Mutating an antibody Fv against a Moorena RelE/ParE family toxin

The starting design is an antibody Fv modelled against a largely helical surface of a type II toxin-antitoxin system RelE/ParE family toxin from Moorena.

Target: MTFSMQKSALFMRQWRDYAQNYKNRAGVDVAERFIAAVEQALDFIKNNPYACALYDAGEGYEDLQVYQFRKWRLQGFPHAVLFRLEDNATILVEVLYAHKMHIPSRLMSDMEGI

Starting design: VH: QVQLVQSGAEVKKPGSSVKVSCKASGYNFIVNIISWVRQAPGQGLEWMGRIGVALSFRNYAQKFQGRVTITADKSTSTAYMELSSLRSEDTAVYYCARSKRTLRLTADLDYWGQGTTVTVSS VL: QSVLTQPPSASGTPGQRVTISCSGSSSNIGDDSVNWYQQLPGTAPKLLIYDSNKRPRGVPDRFSGSKSGTSASLAISGLQSEDEADYYCAAADYDLKSIVFGGGIKLTVL

The predicted pose of the binder on its target:
Amino acid sequence: MTFSMQKSALFMRQWRDYAQNYKNRAGVDVAERFIAAVEQALDFIKNNPYACALYDAGEGYEDLQVYQFRKWRLQGFPHAVLFRLEDNATILVEVLYAHKMHIPSRLMSDMEGI
Amino acid sequence: QVQLVQSGAEVKKPGSSVKVSCKASGYNFIVNIISWVRQAPGQGLEWMGRIGVALSFRNYAQKFQGRVTITADKSTSTAYMELSSLRSEDTAVYYCARSKRTLRLTADLDYWGQGTTVTVSS
Amino acid sequence: QSVLTQPPSASGTPGQRVTISCSGSSSNIGDDSVNWYQQLPGTAPKLLIYDSNKRPRGVPDRFSGSKSGTSASLAISGLQSEDEADYYCAAADYDLKSIVFGGGIKLTVL
Repeated sequence: MTFSMQKSALFMRQWRDYAQNYKNRAGVDVAERFIAAVEQALDFIKNNPYACALYDAGEGYEDLQVYQFRKWRLQGFPHAVLFRLEDNATILVEVLYAHKMHIPSRLMSDMEGI
Repeated sequence: QVQLVQSGAEVKKPGSSVKVSCKASGYNFIVNIISWVRQAPGQGLEWMGRIGVALSFRNYAQKFQGRVTITADKSTSTAYMELSSLRSEDTAVYYCARSKRTLRLTADLDYWGQGTTVTVSS
Repeated sequence: QSVLTQPPSASGTPGQRVTISCSGSSSNIGDDSVNWYQQLPGTAPKLLIYDSNKRPRGVPDRFSGSKSGTSASLAISGLQSEDEADYYCAAADYDLKSIVFGGGIKLTVL
């Protein structure tokens, strides 16, 4: 099975901003480990998209289920990648969230546009 | 495979309203976005607004706020654009167009309808 | 008045390379991707370039896009007579909360 992967502008911005924050607060070595953790997560997702669990946003957020987001946590960092599959051939990597966020409300806001 | 088919040409009087339809096929209508773009004769492209179908969120260009209403019918995979209080300068070809990206406003409109000519004259 | 600025026209001869410019601001091109549309006479626009430099399936590789700062360029190499069309740049503008287009550029193939 061969998937193409597209990363959203928002995901790329979040990736850059988190990495820059780690560089500023914890140094280059931690920032490089964070970048590598995201790359490893994206590689895993690309090769194993169906092994990543369907995200259940919970009560009050049932409408998000129509998008069938999948979630994969980074190794060694408190972040998760949320992505979608389209046409069973394309992986749309949508956002990179810290696990302290209330993900359902943040997804709702991000899905509603600017 | 992806197809957006629009309703036919309309001739309208000033002060009336027009509602143009856009029937989608060949993709998952519900998880995508439909934008409406118009083009007056001899003029450039002008974005009017969009609808995110699943959650029914809407964004309208400031110029059309208060006059445009964009809706969608999930059961028929059809989007609608209604423009009220028509003026002669609303004479244009009106297009619907799809965007795959659902998280942010994006200008990557990958499939377009054939266009609907709306003529506003006395 | 278009938010994105394009020259009104350009011309070239078959086989030439032409470059079409688009100028914006930090609220649009400076902060997001640029898309390019080709509009042949009497037809709907067609997406030519997305994400600033990527081609949809079916678009020839002689079309290429680039972005630098608040400006973008569309290059057409090996110009052909069927490339005679109007070309529009487009981007999201986060201050206006809108998709914005350039005024369009008429490319003539001599």

HC and LC mark the binder's heavy and light chains, each numbered sequentially. HC Val31, Ala54 and Leu55 gather around target Tyr67, while HC Phe57 lies against target Met111 and Glu112. In CDR-H3, HC Thr102 hydrogen-bonds to target Arg84, and HC Leu103 meets target Glu94, Asp110 and Met111. HC Leu105 and LC Tyr94 touch the target's terminal Ile114. All structures and changes in binding here are predicted, not measured.

1. Is the mutant with HC Ala54Gly, HC Phe57Lys and LC Tyr94Ser a gain or a loss for binding? Seemingly neither; the prediction is a wash. HC Gly54 only grazes target Tyr67, HC Lys57 keeps target Glu112 but loses Met111, and LC Ser94 lets go of target Ile114. These thinner contacts do not explain the tie. The starting design remains the parent sequence, the best so far.

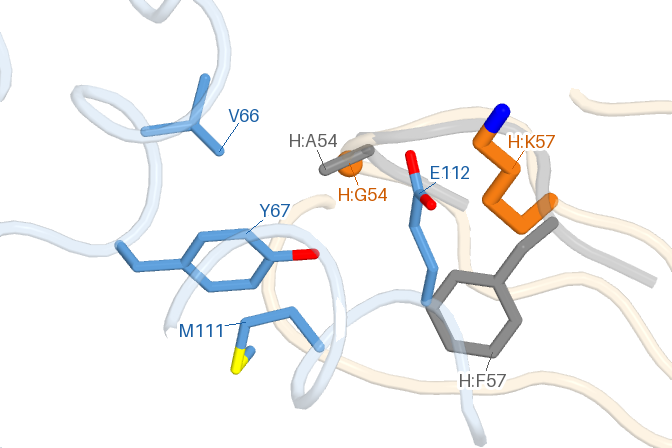
HC Phe57Lys and Ala54Gly near target Val66, Tyr67, Met111 and Glu112, with old side chains gray, new ones orange and target residues blue. In every panel, a dashed line is a polar contact in that particular model; a bond that most other predictions lack is treated as absent in the text.

2. Would HC Ile33Ala bind better or worse than the parent sequence? Worse, by prediction. The isoleucine has no lasting contact with the target, and the mutant cannot be placed reliably. The larger side chain may support the binding loops, but contacts cannot settle this.

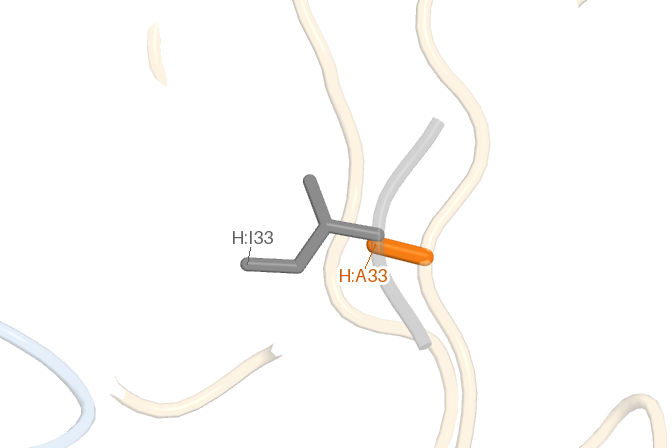
HC Ile33Ala, with no target residue close enough to draw.

3. Is LC Lys97Val better, worse or the same for binding? It is computed to be worse. Lysine only brushes target Ile114, and the mutant's placement is uncertain, leaving the cause unclear. A short, branched side chain may suit this part of CDR-L3 poorly.

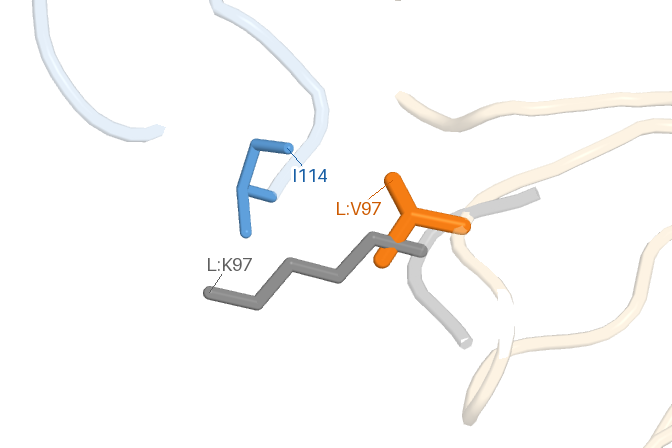
LC Lys97Val beside target Ile114.

4. Would you call HC Leu103Phe a gain or a loss? A large predicted gain. The ring keeps leucine's contacts with target Glu94, Asp110 and Met111 and also reaches Phe69, Val95 and Leu107, apparently filling a largely hydrophobic pocket more completely. HC Arg50 gains a hydrogen bond to the backbone of target Gly113, and HC Leu55 reaches target Met111. This mutant becomes the parent sequence.

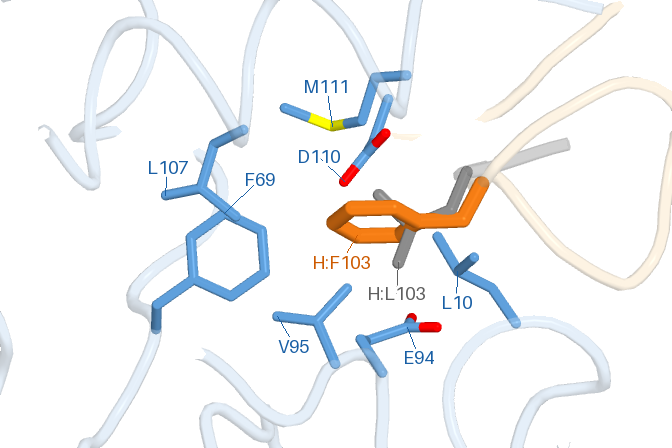
HC Leu103Phe among target Phe69, Glu94, Val95, Leu107, Asp110 and Met111.

5. Would HC Thr102Ile with LC Lys97Arg and Ile99Leu bind better or worse? Far better, in the model. HC Ile102 trades the hydrogen bond to target Arg84 for packing against Arg84 and Tyr67, suggesting that a nonpolar group suits this spot. LC Arg97 touches target Ile114, as lysine does in the parent sequence, and LC position 99 still makes no steady contact. HC Arg50 adds hydrogen bonds to the backbone of target Met111 and Glu112, and HC Leu55 reaches target Leu64, though LC Tyr94 leaves target Ile114. No single mutation can claim the credit, and all three carry forward.

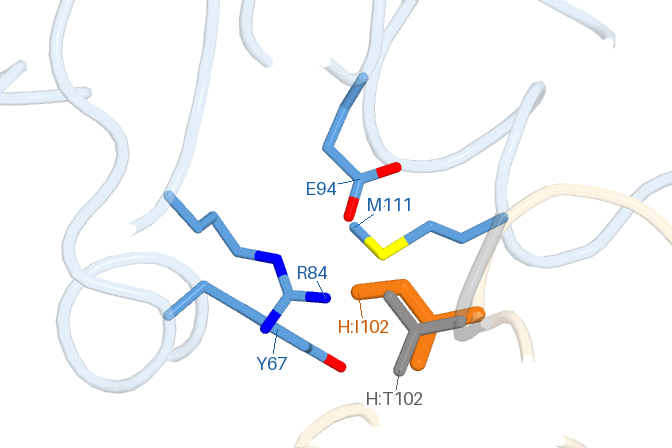
HC Thr102Ile with target Tyr67, Arg84, Glu94 and Met111.

6. Is HC Leu105Glu better, worse or the same as the parent sequence? Predicted binding is worse. Leucine rests against target Ile114 and shares a backbone hydrogen bond with target Gly113. Glutamate does neither, and the bonds from HC Arg50 and Arg104 to the backbone of target Gly113 and Asp110, respectively, also go. Despite new packing elsewhere, a carboxylate seems ill suited beside the terminal isoleucine.

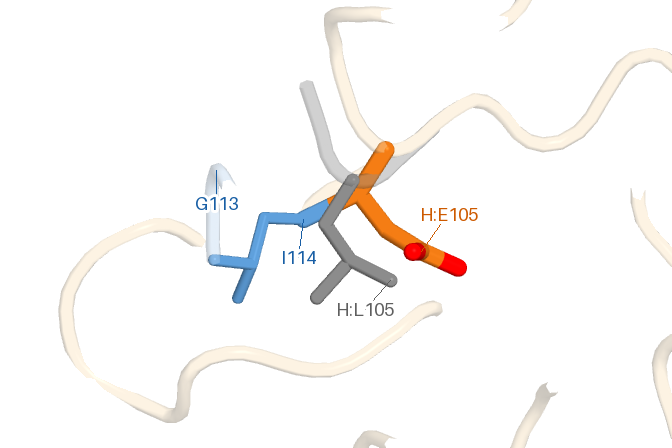
HC Leu105Glu beside target Gly113 and Ile114.

7. Do HC Ala54Gly, Phe57Lys and Phe103Leu make a gain or a loss? A predicted loss. HC Gly54 loosens from target Tyr67, and HC Lys57 forms a salt bridge with target Glu112 but leaves Met111. HC Leu103 falls short of target Leu10 and Val95, which the ring reaches. Since the first two mutations were tolerated in mutant 1, and mutant 4 isolates position 103, losing that ring is the likeliest cause.

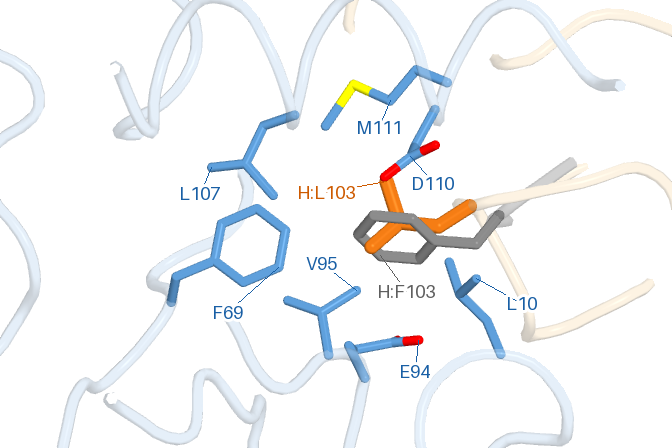
HC Phe103Leu among target Leu10, Phe69, Val95, Leu107 and Met111.

8. Would LC Lys54Asn bind better or worse than the parent sequence? Neither; it is predicted to bind about the same. Neither side chain engages the target from this CDR-L2 position, which probably explains the tie, although HC Arg104 picks up target Leu10. The mutation is not kept.

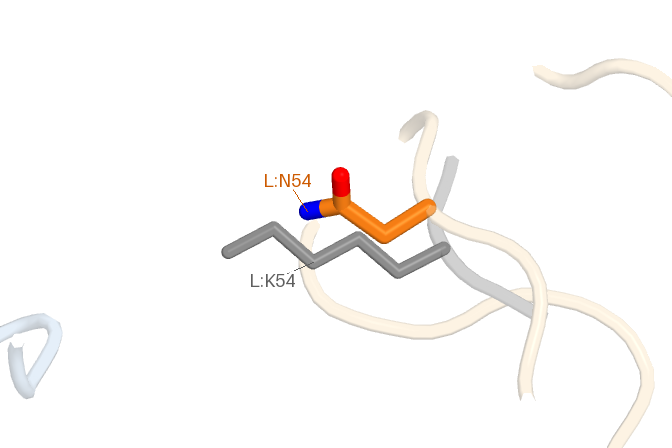
LC Lys54Asn, with no target residue near enough to show.

9. Are HC Leu55His, Phe57Tyr and Arg101Lys together better, worse or the same? Worse, as computed. HC His55 loses target Leu64 and Tyr67, HC Tyr57 loses target Met111, and HC Lys101 gives up a faint touch on target Ala9. More polar side chains in CDR-H2 may cover this hydrophobic patch less well, and a new salt bridge from HC Lys74 to target Asp63 evidently does not compensate.

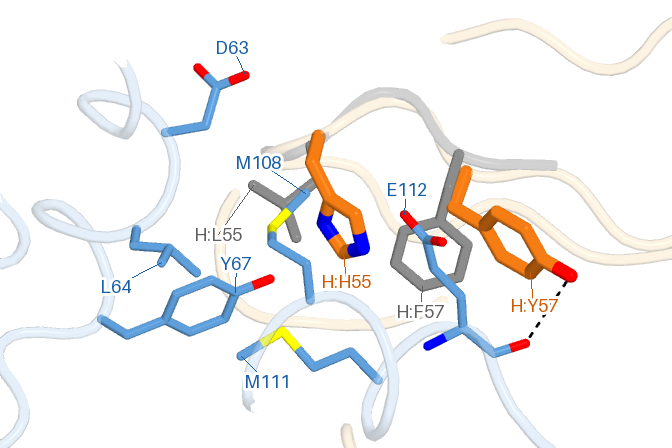
HC Leu55His and Phe57Tyr with target Asp63, Leu64, Tyr67, Met108, Met111 and Glu112.

10. In your view, is HC Val31Ala a gain or a loss? Seemingly neither, on prediction. Alanine still meets target Val66 and Tyr67, so valine's extra methyl groups appear dispensable, even though HC Leu55 slips off target Tyr67. The parent sequence stays.

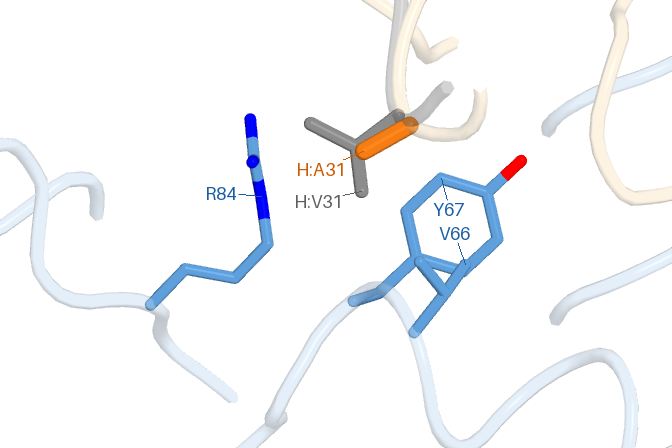
HC Val31Ala near target Val66, Tyr67 and Arg84.

11. Would HC Ile30Val, HC Phe57Gln and LC Asp93Asn bind better or worse? Far worse, by prediction. HC Val30 settles against target Val66, HC Gln57 keeps the ring's partners and adds a hydrogen bond to the backbone of target Met108, and LC Asn93 loses only a slight touch on target Ile114. These local changes hardly explain the drop. It may reflect HC Arg50 losing its bonds to target Glu112 and Gly113, and HC Leu55 losing target Leu64.

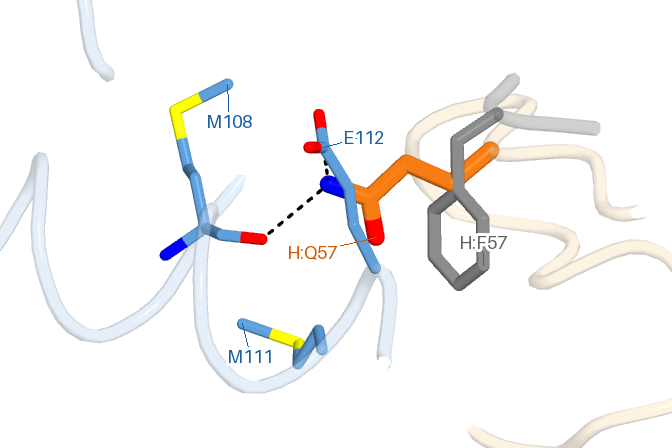
HC Phe57Gln with target Met108, Met111 and Glu112.

12. Is the mutant with HC Leu55Ile, HC Phe103Tyr and LC Asp93Asn better, worse or the same? Its modelled binding is far worse. Both HC residues keep their neighbours and add hydrogen bonds, Ile55 through its backbone to target Tyr67 and Tyr103 to the backbone of target Leu107. However, HC Arg50 loses its bonds to target Met111 and Glu112, and HC Arg104 its salt bridge with target Asp110. Burying a hydroxyl may be costly, but LC Asp93Asn, again out of touch with target Ile114, is shared with mutant 11 and is also suspect.

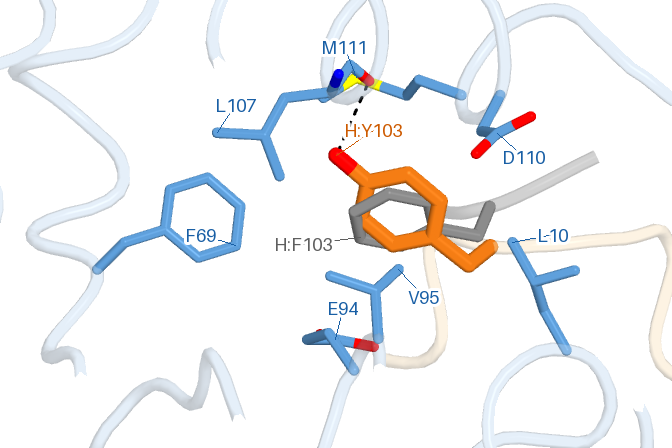
HC Phe103Tyr among target Leu10, Phe69, Val95, Leu107 and Asp110.

13. Is HC Arg104Thr a gain or a loss for binding? A computed loss. Threonine removes a positive charge near target Arg13 and contacts target Ala9 and Leu10, but forfeits both the salt bridge and the backbone hydrogen bond with target Asp110. HC Arg50 also releases target Glu112 and Gly113. Those links seem to outweigh any relief from repulsion.

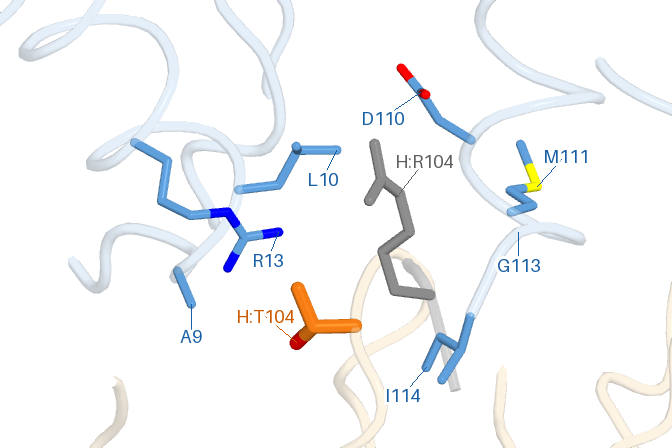
HC Arg104Thr with target Ala9, Leu10, Arg13 and Asp110.

14. Would HC Ile102Val, Arg104Pro and Leu105Ser bind better or worse than the parent sequence? Worse, the prediction says. HC Val102 keeps target Tyr67 and Arg84 and adds Met111. HC Pro104 lies against target Met111, Gly113 and Ile114 but, lacking a charge and a backbone NH, loses the links to Asp110. HC Ser105 drops the bond to target Gly113 and only skims Ile114. A looser hold on the target's tail is a plausible cause.

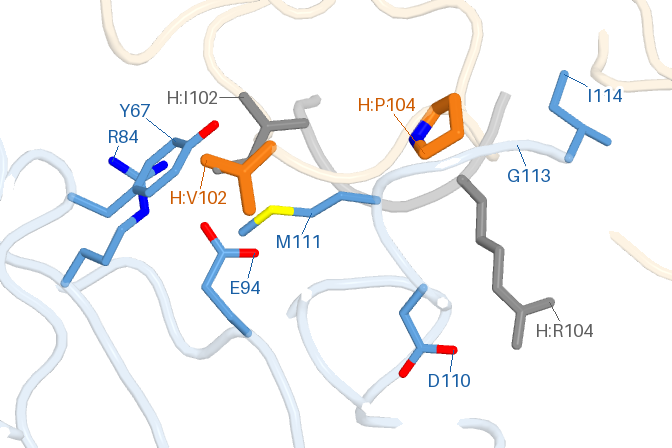
HC Arg104Pro and Ile102Val with target Tyr67, Arg84, Asp110, Met111, Gly113 and Ile114.

The best design is mutant 5, carrying HC Thr102Ile and Leu103Phe with LC Lys97Arg and Ile99Leu. It is predicted to bind far better than the start, through a confidently modelled interface.

Final design: VH: QVQLVQSGAEVKKPGSSVKVSCKASGYNFIVNIISWVRQAPGQGLEWMGRIGVALSFRNYAQKFQGRVTITADKSTSTAYMELSSLRSEDTAVYYCARSKRIFRLTADLDYWGQGTTVTVSS VL: QSVLTQPPSASGTPGQRVTISCSGSSSNIGDDSVNWYQQLPGTAPKLLIYDSNKRPRGVPDRFSGSKSGTSASLAISGLQSEDEADYYCAAADYDLRSLVFGGGIKLTVL

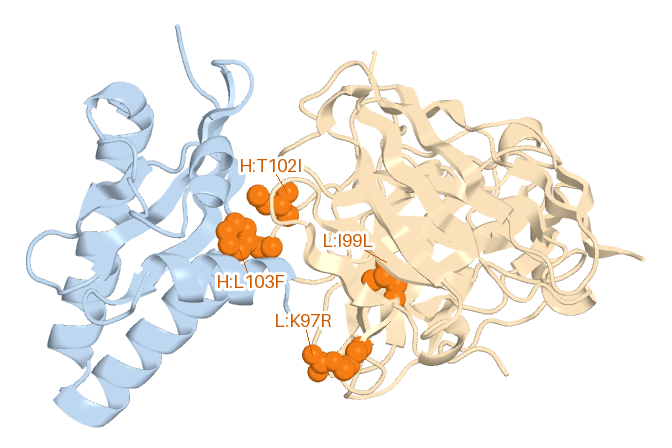
The final complex, with the target pale blue, the binder pale orange and side chains that differ from the start as orange spheres.

The predictions favor phenylalanine at HC 103, in the pocket lined by target Phe69, Val95, Leu107 and Met111. Along the target's tail, they favor arginine at HC 104 for Asp110, leucine at HC 105 for Ile114, and HC Arg50 bonding to the backbone. With support only from combined mutations, they also favor hydrophobic HC Leu55, Phe57 and Ile102 around target Tyr67 and Met111, and arginine at LC 97. HC 31 tolerates alanine, and LC 54 asparagine. They disfavor alanine at HC 33, valine at LC 97, glutamate at HC 105, possibly LC Asp93Asn, and new contacts that come at the expense of the hold on the target's tail.